Nanobody substitutions against a pinworm C-type lectin

The target is a C-type lectin domain-containing protein from Enterobius vermicularis.

Target sequence: KQQAANCSYPHISVPEIPACYFEVKETGNYSEVSNRCQEHGMHVASVLSKKENDFLLTFLMGKYGNSFEHFLGLTEQGTWEDGSPVSFINGSSRCNVALTRFGWKCRMYTEHSAICKRIKVD

Starting nanobody, numbered sequentially along the chain: QVQLVESGGGLVQAGGSLRLSCAASGLTSRLFFWGWFRQAPGKEREFVAAIADDGTTYYADSVKGRFTISRDNSKNTQYLQMNSLKPEDTAVYYCAAALIIDEDEFDLTIYWGQGTQVTVSS

Every structure and binding outcome described here comes from computational prediction, not from measurement.

Problem: Does F33A, in the binder's CDR1, sacrifice binding strength?

Solution: Yes, predicted strength falls sharply. F33 rests against target T58 and M61, and with alanine in its place the binder cannot be docked with confidence. A methyl group is probably too small to cover this stretch of helix. The starting design remains the parent sequence.

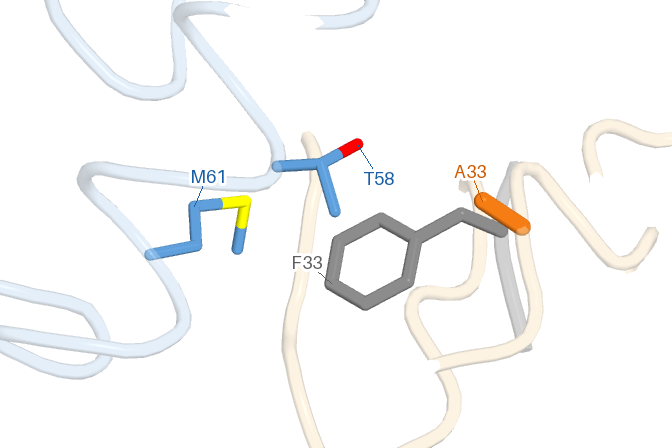
F33A, with the old side chain in gray, the new one in orange, and target T58 and M61 in blue. Each close-up shows one of several predicted models, with close polar atoms joined by dashes; some don't hold up in repeat predictions, and the text doesn't count them.

Problem: The CDR3 variant I110L and the parent sequence bind about equally. True or false?

Solution: False; the variant is predicted to bind far worse. I110 touches target M61 and G65, and its backbone hydrogen bonds to target N66. Leucine differs only in branching, yet the variant has no reliable placement, so contacts cannot explain the loss. I110 stays.

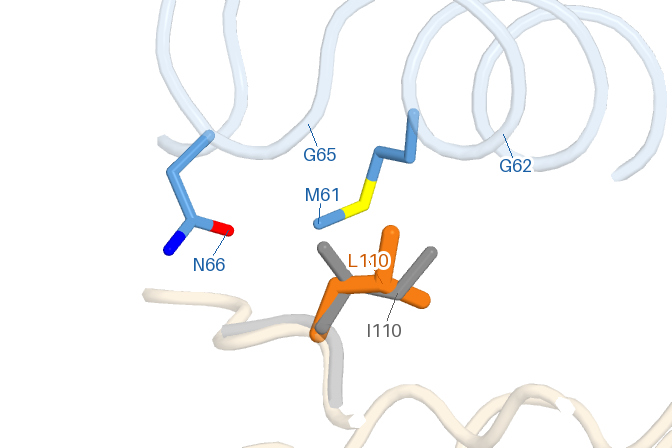
I110L beside target M61, G62, G65 and N66.

Problem: Is the binder improved by E105W+F106V+I110N, all in CDR3?

Solution: It appears not; modelled binding worsens greatly. In the parent sequence, E105 only grazes target F102, F106 lies against target L57, F102 and G103, and I110 meets target M61, G65 and N66. The variant's position is uncertain. Losing the ring at 106 may uncover a hydrophobic patch, but the three effects cannot be separated. None of the substitutions is kept.

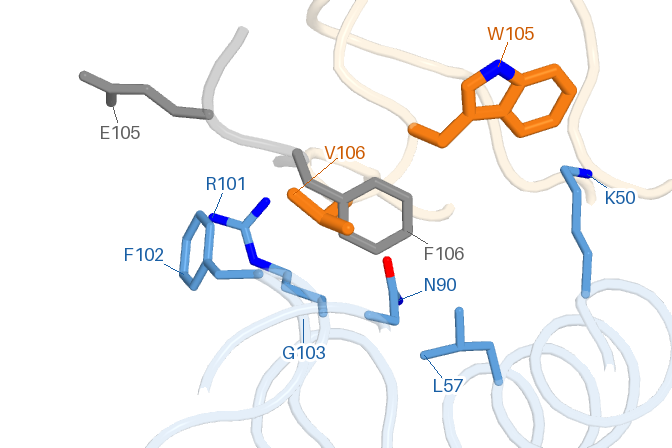
F106V and E105W, with target residues including L57, R101, F102 and G103.

Problem: Does F33G+F106Y+L108G, spanning CDR1 and CDR3, cost binding strength?

Solution: Yes, the predicted cost is large, and no dependable complex emerges. Glycine removes both the ring of F33 and the side chain of L108, which touches target L57 and M61. It may also loosen the backbone at 108, which hydrogen bonds to target R101. Any effect of adding a hydroxyl to F106 is hidden among these changes, and the variant is dropped.

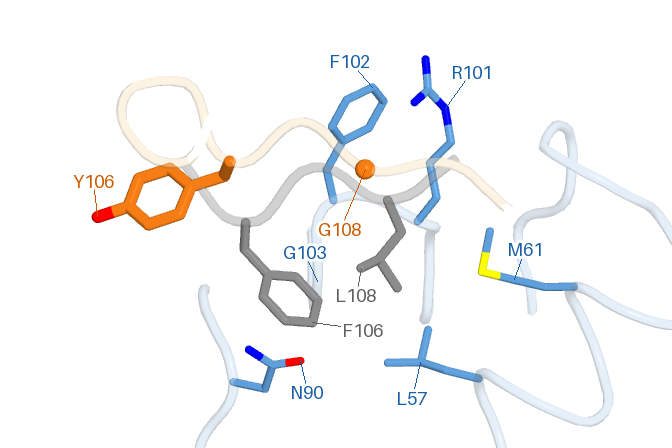
F106Y and L108G laid onto the parent's pose, near target L57, M61, R101 and F102.

Problem: Y58H, in CDR2, leaves binding about equal to that of the parent sequence. True or false?

Solution: False; the variant is expected to bind worse. Y58 leans on target K51 and F55 and hydrogen bonds to the K51 backbone. Histidine still touches K51 but loses F55 and the hydrogen bond, while binder L108 loses target L57. The smaller, more polar ring seems a poorer partner for this helix, so Y58 stays.

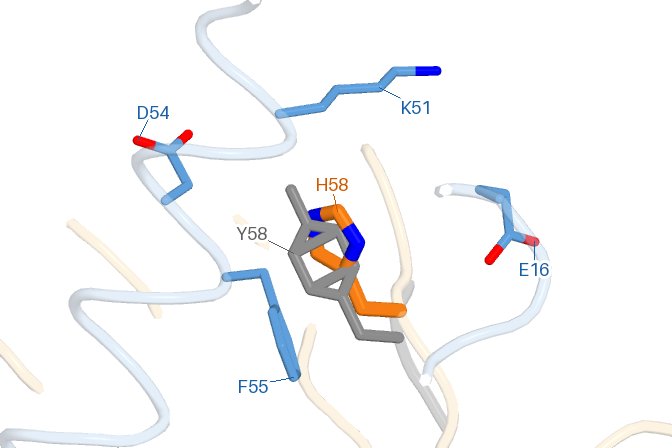
Y58H among target E16, K51, D54 and F55.

Problem: Is the binder improved by T56Y+Y58K+I110F, in CDR2 and CDR3?

Solution: It appears not; computed binding is far worse, and the variant cannot be placed reliably. T56 originally just brushes target K51. Lysine at 58 would trade a ring for a positive charge near that same lysine, and phenylalanine at 110 might crowd target M61 and G65. Both explanations are inferences, and the parent sequence is unchanged.

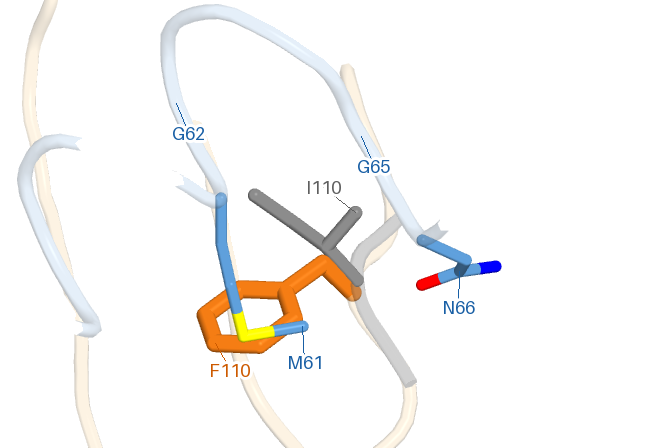
I110F laid onto the parent's pose, with target M61, G62, G65 and N66.

Problem: Does F33G on its own sacrifice binding strength?

Solution: Yes, much of the predicted strength is lost. No side chain remains at 33 to cover target T58 and M61, and no convincing binding arrangement is found. The agreement with F33A suggests that this position needs bulk. F33 is retained.

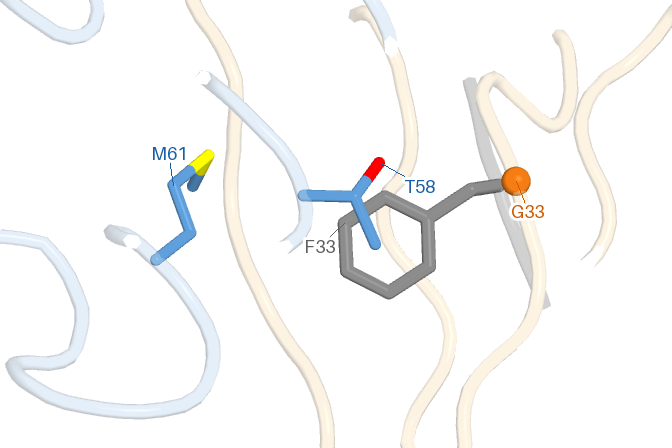
F33G opposite target T58 and M61.

Problem: The Y59W+D107G+I110A variant, altered in CDR2 and CDR3, binds about as well as the parent sequence. True or false?

Solution: False; it is predicted to bind better. Y59 only skims the target loop from S13 to E16, whereas W59 settles against P15 in that loop. G107 gives up the salt bridge that D107 makes to target R101, along with most of its contact with target F102. A110 keeps isoleucine's contacts with target M61 and G65 and the backbone hydrogen bond to target N66.

Elsewhere, binder F37 and E44 gain packing with target K63 and K25, respectively, and binder W112 gains a hydrogen bond to the backbone of target G62. Binder Y58 loses its hydrogen bond to target K51. A trimmer CDR3 may let the framework sit closer, though no single substitution can take the credit. This variant becomes the parent sequence.

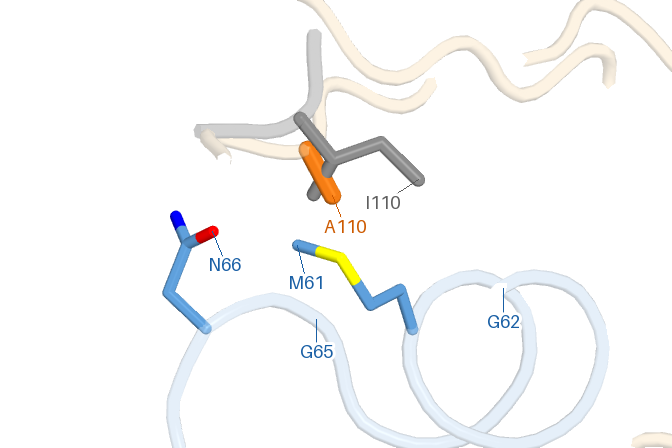
I110A next to target M61, G62, G65 and N66.

Problem: Is the binder improved by F32W+F106I+G107K, in CDR1 and CDR3?

Solution: It appears not; predicted binding drops steeply. F32 touches target D54 and L57, but W32 keeps only the aspartate. F106 lies against target F102 and G103, whereas I106 merely grazes target R101. K107 gains contact with target F102, though it may bring an unwelcome positive charge near that arginine. Lost hydrophobic packing is a plausible cause, and all three substitutions are discarded.

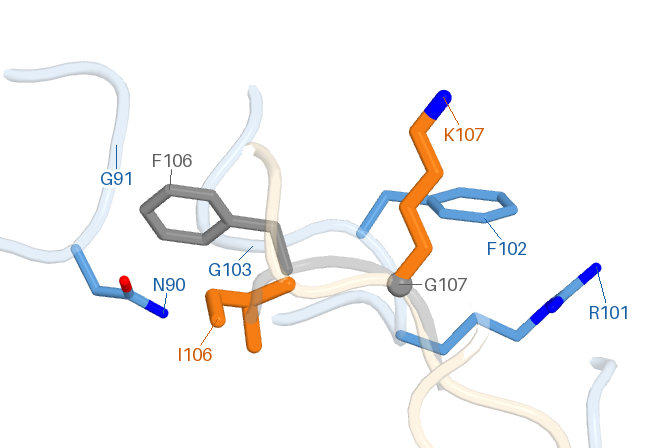
F106I and G107K near target N90, R101, F102 and G103.

Problem: Does Y58F, which removes a hydroxyl from CDR2, sacrifice binding strength?

Solution: No, predicted strength improves. In the parent sequence, Y58 touches target V14 and F55 and no longer hydrogen bonds to target K51. F58 nestles among target E16, I17, K51 and F55. Shedding a hydroxyl that has lost its partner may make the ring easier to bury. The gain comes even though binder D54 now sits near the like charge of target D54. Y58F joins the parent sequence.

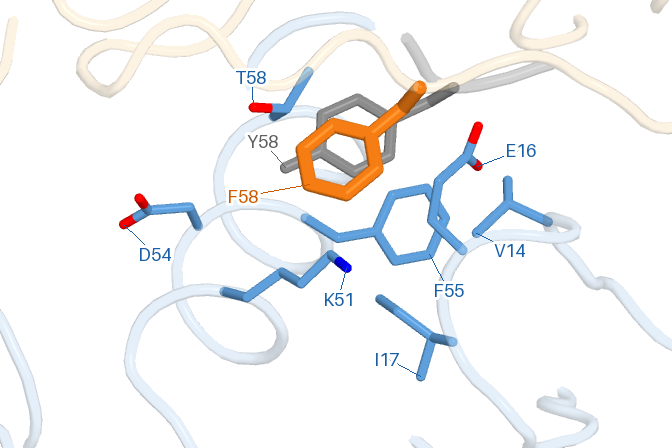
Y58F with target residues including V14, E16, I17, K51 and F55.

Problem: The F58W variant and the parent sequence bind about equally. True or false?

Solution: True, they are modelled as about equal. Tryptophan keeps target F55 and exchanges target E16, I17 and K51 for V14, and the binder and target D54 residues move apart. Its partners match those of the tyrosine just replaced, so a hydrophobic ring may matter more than the exact contacts. With nothing gained, F58 stays.

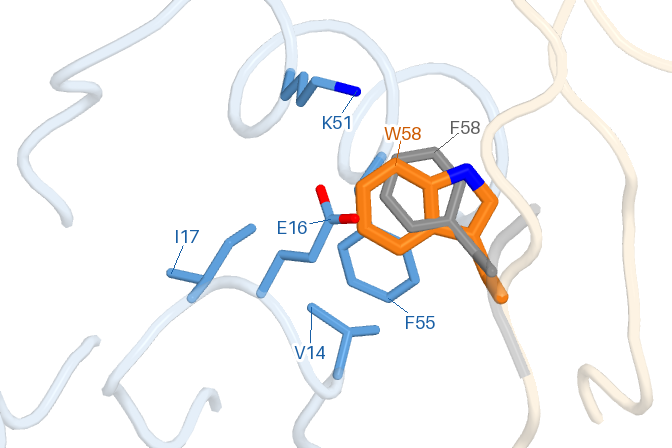
F58W among target V14, E16, I17, K51 and F55.

Problem: Is the binder improved by F33G+L108S+T109S, in CDR1 and CDR3?

Solution: It appears not; expected binding is far weaker. G33 loses target M61 and scarcely reaches target T58. S108 loses target L57, but keeps leucine's other contacts and adds a hydrogen bond to the backbone of target R101. S109 hydrogen bonds to target N66 instead of R101. Among other shifts, binder E44 loses its salt bridge to target K63, and binder R30 nears the like charge of target K50.

F33G is very damaging alone in the starting design, so it could account for this result, leaving the serines' effect unknown. The variant is set aside.

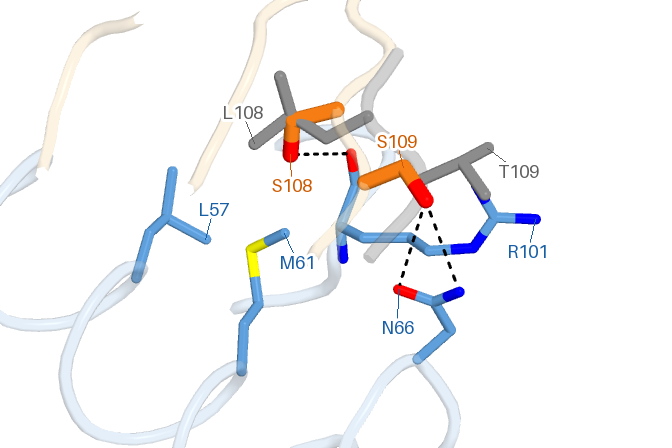
L108S and T109S beside target L57, M61, N66 and R101.

Problem: Does F33W give up binding strength?

Solution: No, computed strength is preserved. Tryptophan covers target T58 and M61 as phenylalanine does and also reaches target G62. This fits a need for a broad side chain here, with no evident reward for extra size. The parent sequence keeps F33.

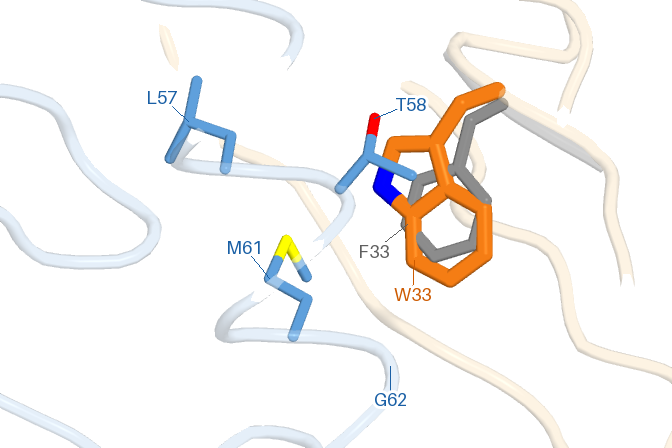
F33W facing target L57, T58, M61 and G62.

Problem: F33Y+A50V+W59Y, in CDR1 and CDR2, leaves binding about unchanged. True or false?

Solution: False; the variant is predicted to bind worse. Y33 retains target T58 and M61 and adds a hydrogen bond to the backbone of target G62. V50 presses on target T58, which A50 hardly reaches. At 59, both the old and new rings only skim target V14, P15 and E16. These contacts do not explain the decline, and none of the substitutions is carried forward.

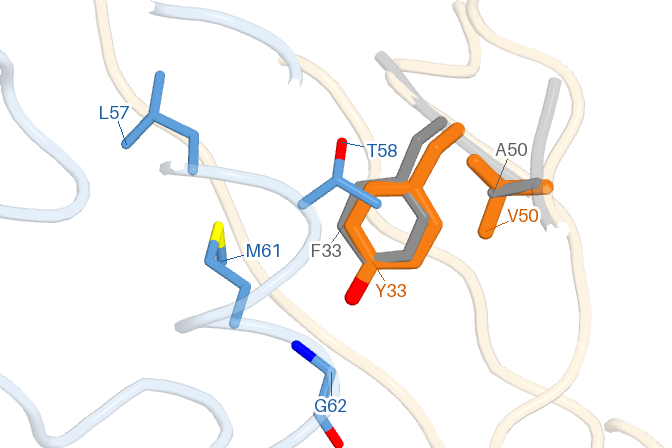
F33Y and A50V with target L57, T58, M61 and G62.

Problem: Is the binder improved by F58K?

Solution: It appears not; modelled binding is much worse. The ring's contacts with target E16, I17, K51 and F55 disappear, and the new lysine lies close to target K51. Lost packing and charge repulsion probably both contribute, and separating the binder and target D54 residues does not compensate. F58 is retained.

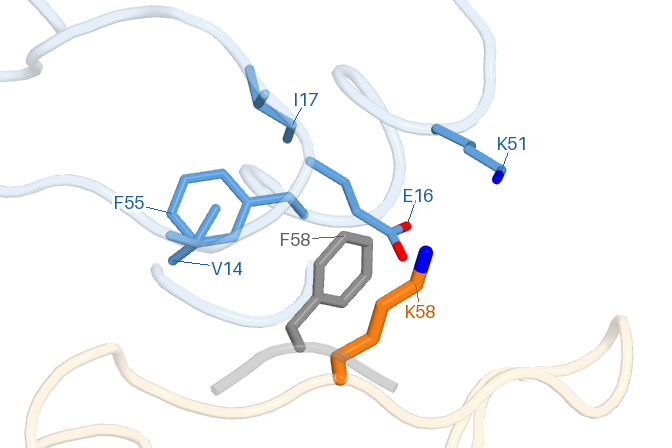
F58K near target V14, E16, I17, K51 and F55.

Problem: Does A110N, in CDR3, sacrifice binding strength?

Solution: No, predicted strength holds about steady. Like alanine, asparagine touches target M61 and G65 and hydrogen bonds through its backbone to target N66. Binder E44 also gains packing with target K63. This hints that E105W or F106V drives the loss in the earlier variant containing I110N, although the parent sequence differs. A110 stays.

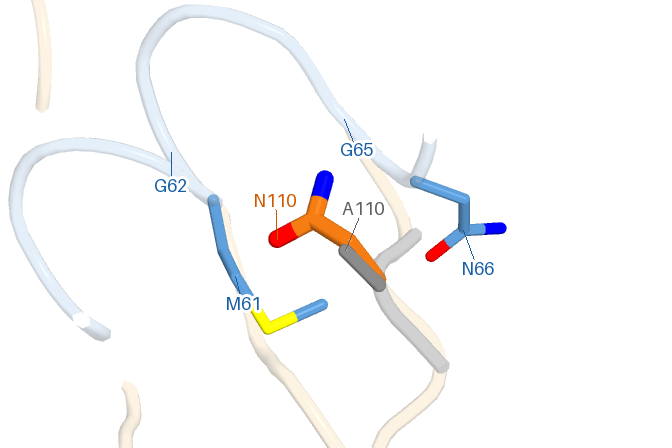
A110N beside target M61, G62, G65 and N66.

The best design overall carries Y58F+Y59W+D107G+I110A. It is predicted to bind far better than the starting nanobody, with moderate confidence in the modelled interface.

Final sequence: QVQLVESGGGLVQAGGSLRLSCAASGLTSRLFFWGWFRQAPGKEREFVAAIADDGTTFWADSVKGRFTISRDNSKNTQYLQMNSLKPEDTAVYYCAAALIIDEDEFGLTAYWGQGTQVTVSS

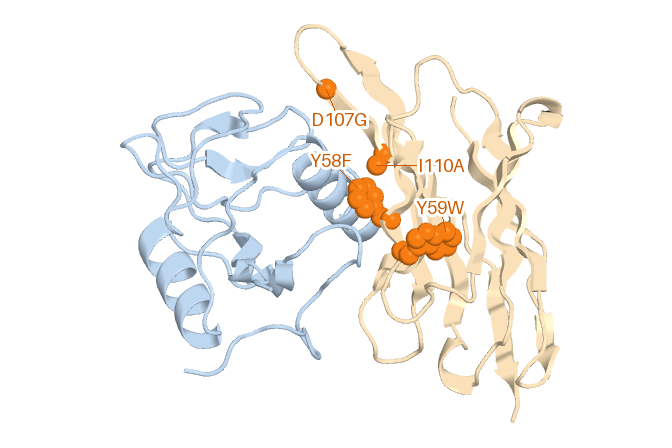
The whole final complex, with the target in pale blue, the binder in pale orange and the side chains that differ from the start as orange spheres.

The predictions favor a binder that covers the target's helical face from K51 to K63 with hydrophobic side chains. The clearest needs are at binder position 33, over target T58 and M61, and binder position 58, beside target F55. Phenylalanine or tryptophan suits both. Binder F32, F106 and L108 extend the cover around target L57, M61 and F102 and seem worth keeping, though they are changed only in combinations.

In the modelled complex, binder framework residues F37, F47 and W112 add aromatic packing, binder E44 forms salt bridges with target K25 and K63, and binder K64 pairs with target E16, all untested by substitution. The binder backbone at 108 and 110 hydrogen bonds to target R101 and N66, respectively. Alanine or asparagine serves at 110 alongside binder W59 and G107, and in that setting the salt bridge from 107 is dispensable.

The predictions argue against alanine or glycine at binder position 33, histidine and especially lysine at 58, and leucine at 110.